# A helical minibinder against a DUF427 domain-containing protein

The binder covers a surface of β-strands, loops and a short helical stretch on a DUF427 domain-containing protein from Phyllobacteriaceae. Valines, a tyrosine and a histidine offer places to pack, among charged side chains and backbone groups available for hydrogen bonds.

Target sequence: MDSGITIRPYVHPVTVRFHDVVIASTDHALELLEPNHSPVLYIPFDDIYLVHFEKTDTRTQCPWKGTASYWRVRGQGEASEDAMWAYEDPNPGVAAIQGYGAFDPQKVTFE

Starting binder sequence: MLSPETYSELYRAISKALLDLFRQRRAARQSGRSTADVQRRLAALQRLQQALLEAEEEDERRAAQ

This is the structural model for those sequences.
Amino acid sequence: MDSGITIRPYVHPVTVRFHDVVIASTDHALELLEPNHSPVLYIPFDDIYLVHFEKTDTRTQCPWKGTASYWRVRGQGEASEDAMWAYEDPNPGVAAIQGYGAFDPQKVTFE
Amino acid sequence: MLSPETYSELYRAISKALLDLFRQRRAARQSGRSTADVQRRLAALQRLQQALLEAEEEDERRAAQ
Repeated sequence: MDSGITIRPYVHPVTVRFHDVVIASTDHALELLEPNHSPVLYIPFDDIYLVHFEKTDTRTQCPWKGTASYWRVRGQGEASEDAMWAYEDPNPGVAAIQGYGAFDPQKVTFE
Repeated sequence: MLSPETYSELYRAISKALLDLFRQRRAARQSGRSTADVQRRLAALQRLQQALLEAEEEDERRAAQ
């Protein structure tokens, strides 16, 4: 079955902040495109500052991508639940996002 | 105990330094040069950012007493 998902390199540098804290910055983001969804940027874990993140118990299932795990972010006396997710063992059709994390645009700032 | 404004200024200074190092890493990759020194400096700034987070959390605990 064809999900319509396309994964392609994002050719621009990406910085992610939580308040004034840089929590990720990369030249090597991927852009995941799904029908009827806004594009989602996936950032390599090596370019994410995981000290600001704590894994939560939240899991979601996507029939096309697999199981997403979630992390809260913290900094400057604030926290936001489930601000980052990742498919730690993605389904074969989206294997390219293994080792990448994505961020909720309502909880962090992209630059 | 530092003010919230001072913590914001420190985070912004660290963030600026991180962004400058990311630009240097990109330039080194594009020219085929080693990124080893830039990567070590990024790790040092990440440790500094972690220390700032820990200090801020300690200050918050003290203020709540």

The 65-residue binder meets this surface with two helices. Helix 1 runs from target Q76 past D20 and V22 to D27, while helix 2 lies along target Y49, V51, H52, R74 and Q76. All structures and binding effects described here are computed predictions, not measurements. Each mutant carries one binder mutation and is compared with the parent, the best design up to that point.

## Helix 1 over the strands

What happens when binder L19, midway along helix 1, becomes tyrosine?

Prediction: L19→Y ranks far higher and becomes the parent. Leucine packs against target T15; tyrosine keeps that contact, reaches target R17 and V22, and hydrogen-bonds to target E111. A ring tipped with a hydroxyl seems well suited to this partly polar surface, even though binder L18 loses target Y49 and binder R26 loses its salt bridge to target D27.

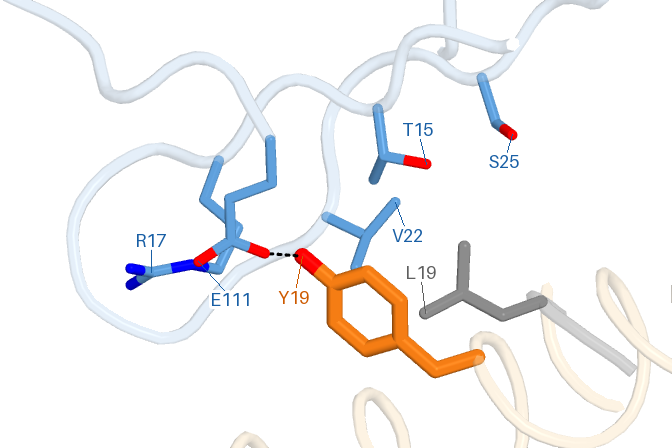
L19→Y beside target T15, R17, V22 and E111, with the old side chain gray, the new one orange and target residues blue. In every panel, a dashed line is a polar contact in that particular model; the text goes by what most predictions agree on, which may be fewer bonds.

## The glutamine loop and the target's tyrosine

How does asparagine fare in place of binder E56 on helix 2?

Prediction: With E56→N, the modelled interaction gets much weaker. Glutamate rests against target Q76 and hydrogen-bonds to the backbone of target Q76 and G77, whereas the mutant cannot be placed with confidence. A shorter, neutral amide probably cannot hold the loop as the carboxylate does.

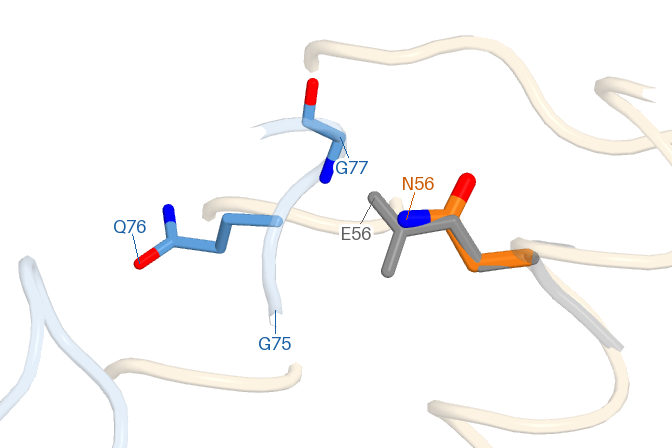
E56→N laid onto the parent's pose, near target G75, Q76 and G77.

Can histidine stand in for binder Y11 on helix 1?

Prediction: Y11→H is far inferior by the score. Tyrosine packs against target V21 and Q76, and with histidine the binding geometry becomes uncertain. The smaller, more polar ring may not fill the space between strand and loop.

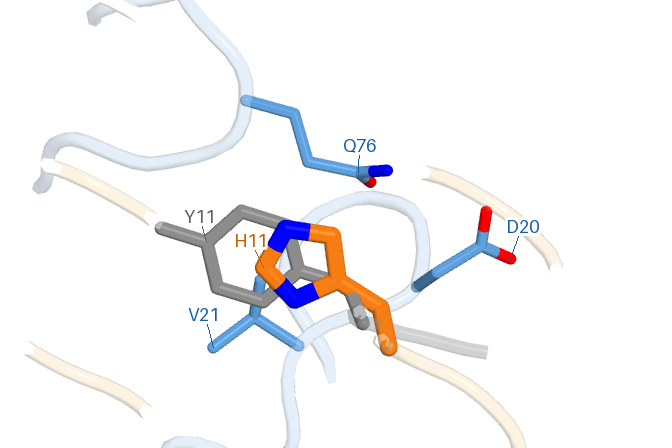
Y11→H with target D20, V21 and Q76.

What does tyrosine do at binder Q46 on helix 2?

Prediction: Q46→Y ranks about level with the parent and is not kept. Both side chains lie against target Y49, and tyrosine adds a hydrogen bond to it. That bond may do little more than replace one with water.

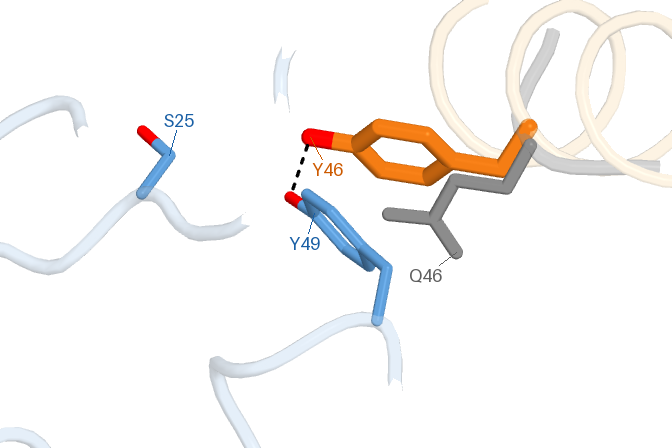
Q46→Y next to target S25 and Y49.

What if binder E56 becomes aspartate, keeping its charge?

Prediction: E56→D ranks far lower. Glutamate's hydrogen bonds to the backbone of target Q76 and G77 give way to an unreliable pose. Aspartate is one methylene shorter, suggesting that the charge is of little use without the reach.

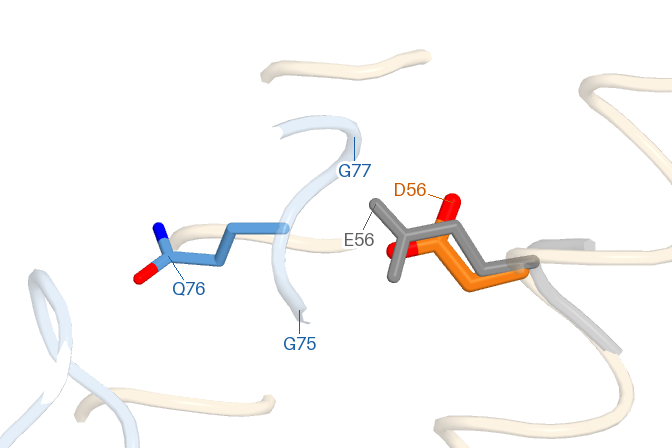
E56→D overlaid on the parent's pose, with target G75, Q76 and G77.

## The valine patches and the acidic edge

How does the design respond to threonine at binder F22 on helix 1?

Prediction: F22→T is inferior by the score. Phenylalanine covers target V22 and S25; threonine hydrogen-bonds to target S25 and touches T26 and D27. The binder shifts, gaining contacts that include a salt bridge from its R25 to target D27, but its S8 loses target Q76 and its Y11 loses target V21. The ring may help keep the whole helix in register.

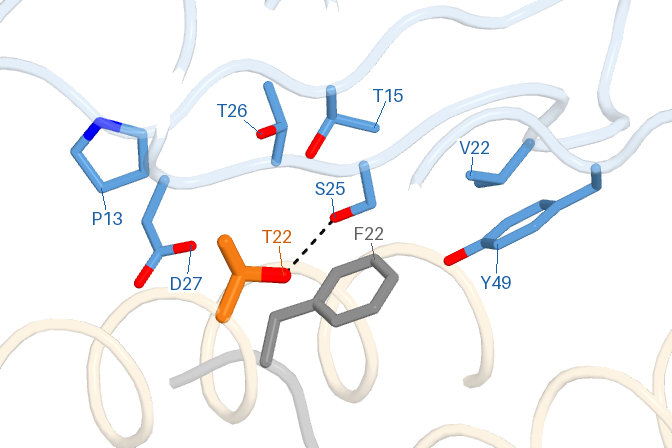
F22→T among target V22, S25, T26 and D27.

What follows from placing arginine at binder Q50 on helix 2?

Prediction: Q50→R makes the modelled interaction much weaker. Glutamine packs against target V51, while the mutant finds no dependable placement. A longer, charged side chain may be hard to accommodate against this nonpolar spot.

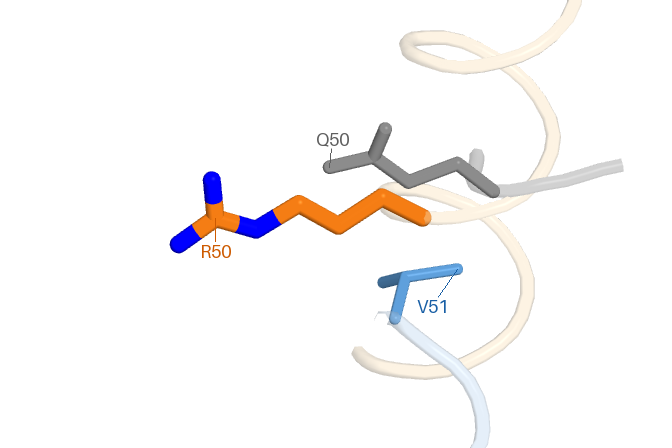
Q50→R beside target V51.

How does valine compare with binder R29, late in helix 1?

Prediction: R29→V ranks far lower. In the parent, arginine forms a salt bridge with target D27; with valine, the complex is poorly defined. Losing the charge pair is a likely cause, and valine's low helix propensity may contribute.

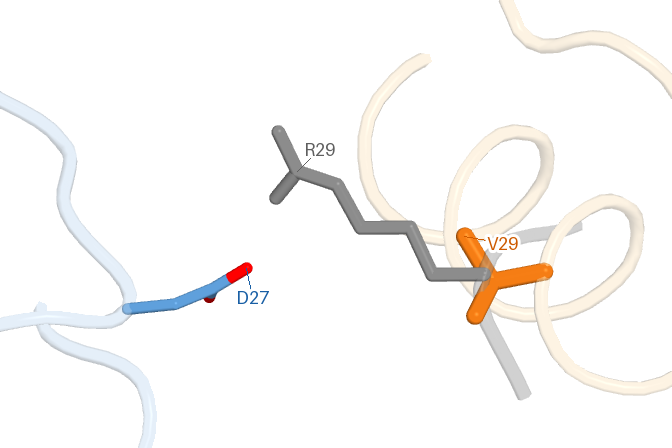
R29→V superimposed on the parent's pose, opposite target D27.

## Helix 2 beside the target's arginine

What happens when phenylalanine replaces binder L53?

Prediction: L53→F is superior by the score and joins Y19 in the new parent. Leucine touches target V51 and H52; phenylalanine keeps both and extends to target R74 and G75. Binder E60 also gains a salt bridge to target R74, though binder Q49 stops packing against target H52. The broader ring appears to fill the space between the target's helix and strand more fully.

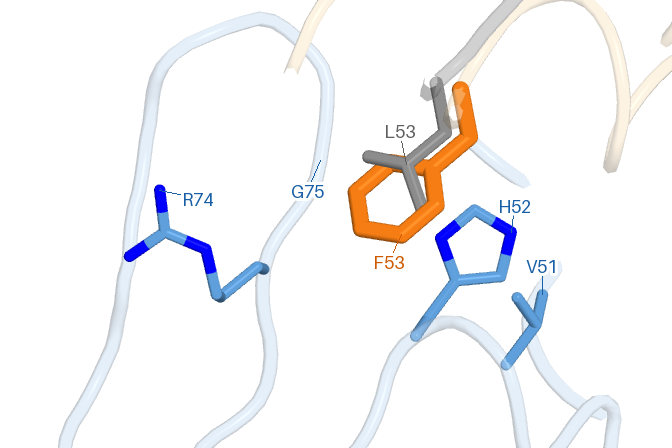
L53→F with target V51, H52, R74 and G75.

In this parent, what does serine do at binder E56?

Prediction: The modelled interaction gets much weaker with E56→S. Where glutamate bonds to the backbone of target Q76 and G77, serine makes no lasting contact. Binder E57 and E60 also lose their salt bridges to target R74, suggesting that E56 steadies this end of the helix.

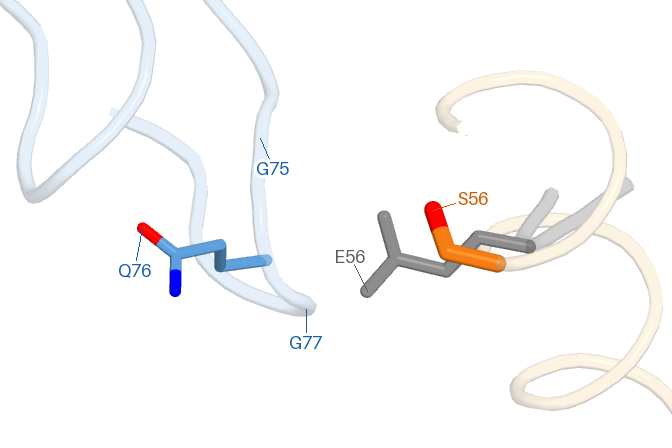
E56→S near target G75, Q76 and G77.

How does tryptophan fare next door, at binder E57?

Prediction: E57→W ranks far lower. The salt bridge to target R74 is exchanged for packing against that arginine, and binder E60 loses its bridge too. An aromatic contact apparently cannot make up for charge pairing here.

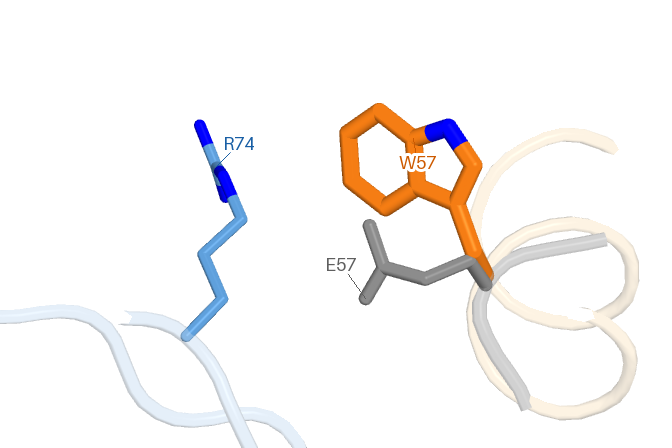
E57→W beside target R74.

## The flanks of helix 1

What is the effect of phenylalanine at binder S8?

Prediction: S8→F is inferior by the score. Serine hydrogen-bonds to target Q76, while phenylalanine only leans against it, and the distant bridge from binder E60 to target R74 disappears. This edge seems to favor a small polar partner.

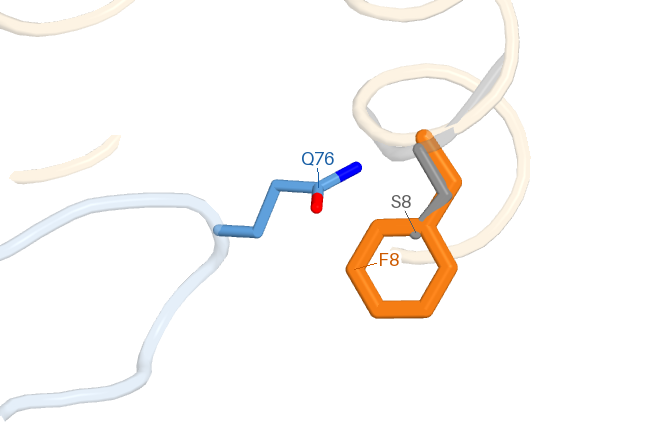
S8→F next to target Q76.

What changes if binder R25 becomes lysine?

Prediction: R25→K leaves the modelled interaction about the same, and the parent stays. Arginine only grazes target S25 and lysine has no persistent partner, so little seems to be at stake. The bridge from binder E60 to target R74 is lost here too, which suggests that its loss alone does not explain the other declines.

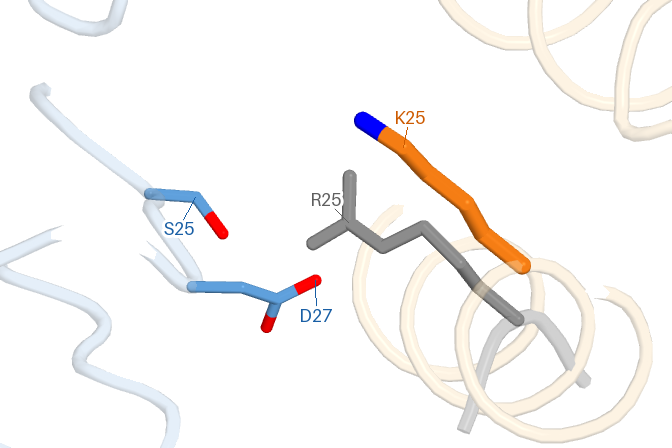
R25→K with target S25 and D27.

## Across the middle of the interface

How does isoleucine compare with binder F53?

Prediction: F53→I ranks far lower. The ring spans target V51, H52, R74 and G75, whereas the mutant has no convincing docked arrangement. Since leucine also packs here, greasiness alone seems insufficient: isoleucine's branch near the backbone may fit poorly.

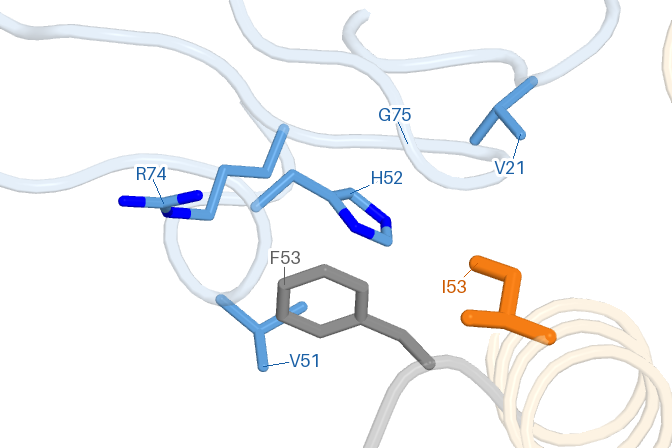
F53→I among target V21, V51, H52, R74 and G75.

What does glutamine bring in place of binder F22?

Prediction: With F22→Q, the modelled interaction gets weaker. Packing against target V22 and S25 is replaced by hydrogen bonds to target T15 and S25 and the backbone of target V14 and T26. Meanwhile, binder Y19 loses its contacts with target T15, V22 and E111. As with threonine, the new polar bonds seem to come at the expense of contacts elsewhere.

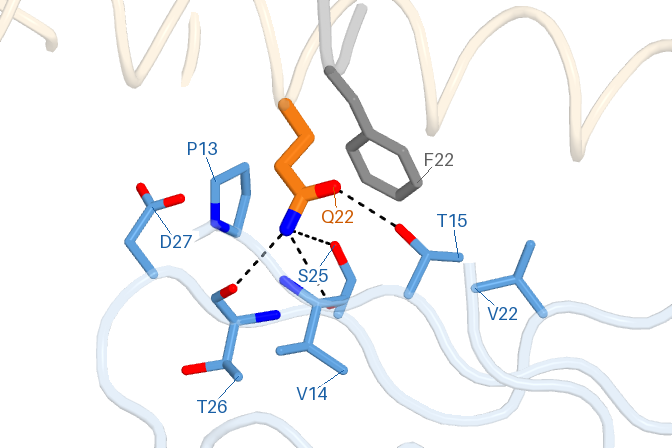
F22→Q near target V14, T15, V22, S25 and T26.

What happens when binder Y11 becomes glutamate?

Prediction: Y11→E is far inferior by the score. Without the ring against target V21 and Q76, the binder's position is unresolved. Lost packing is a plausible cause, perhaps compounded by a negative charge near target D20.

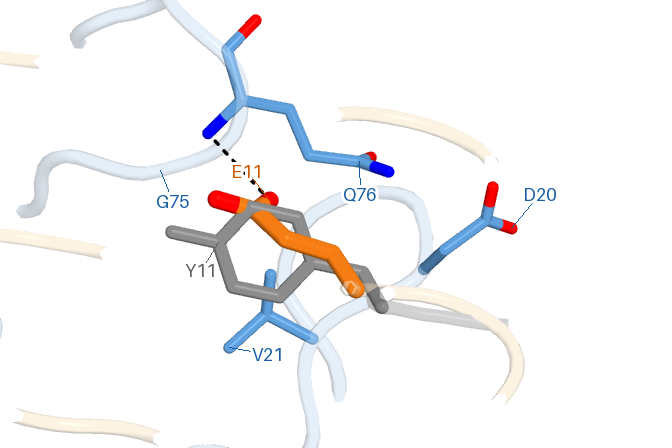
Y11→E with target D20, V21, G75 and Q76.

How does threonine fare at binder Q49 on helix 2?

Prediction: Q49→T ranks far lower. Glutamine packs against target V21 and hydrogen-bonds to target H52 and the backbone of target V22; the mutant yields no trustworthy pose. Threonine is probably too short to link these partners.

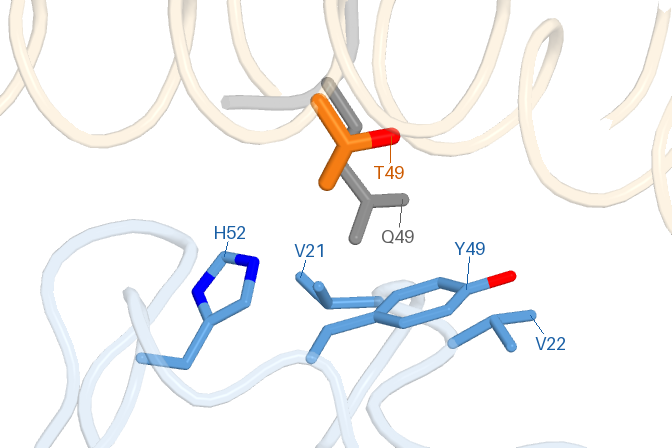
Q49→T laid onto the parent's pose, with target V21, V22, Y49 and H52.

What about neutral glutamine at binder Y11?

Prediction: Y11→Q makes the modelled interaction much weaker. Tyrosine's packing against target V21 and Q76 again gives way to an uncertain placement. Histidine, glutamate and glutamine all fare alike, which points to loss of the large ring more than to charge.

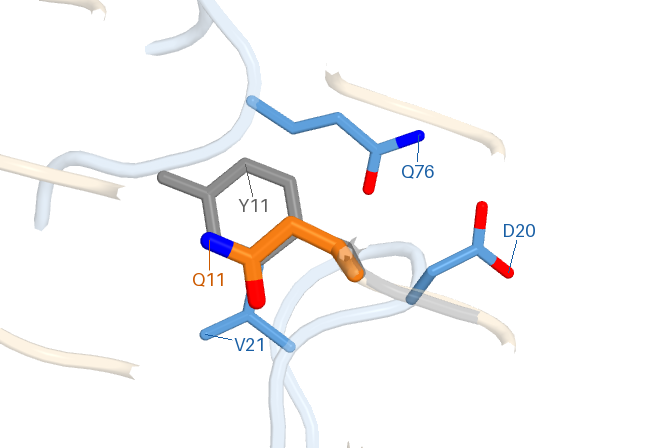
Y11→Q overlaid on the parent's pose, near target D20, V21 and Q76.

## The whole interface

The best design carries L19→Y and L53→F. It ranks far higher than the starting binder, and its interface is predicted with confidence.

Final binder sequence: MLSPETYSELYRAISKALYDLFRQRRAARQSGRSTADVQRRLAALQRLQQALFEAEEEDERRAAQ

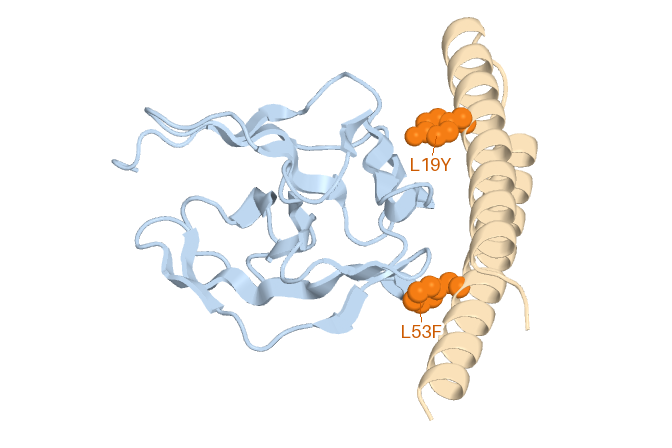
The final complex, with the target pale blue, the binder pale orange and the side chains from L19→Y and L53→F as orange spheres.

The predictions favor large aromatic side chains across the middle of this site. Binder Y11 covers target V21 and Q76, binder F22 covers target V22 and S25, and binder F53 spans target V51, H52, R74 and G75. Binder Y19 combines packing against target T15 and V22 with a hydrogen bond to target E111.

They also favor polar side chains with enough reach: binder Q49 for target H52 and the V22 backbone, and binder E56 for the backbone of target Q76 and G77. At the edges, they favor charge pairs from binder R29 to target D27 and from binder E57 to target R74, along with a small hydrogen-bonding residue at binder position 8. Binder positions 25 and 46 tolerate the one mutation tried at each.

On these predictions, the changes to avoid are shortening binder Q49 or E56, replacing the rings at binder positions 11, 22 and 53 with smaller polar or β-branched residues, putting arginine against target V51, and trading the polar contacts at the edges for nonpolar side chains.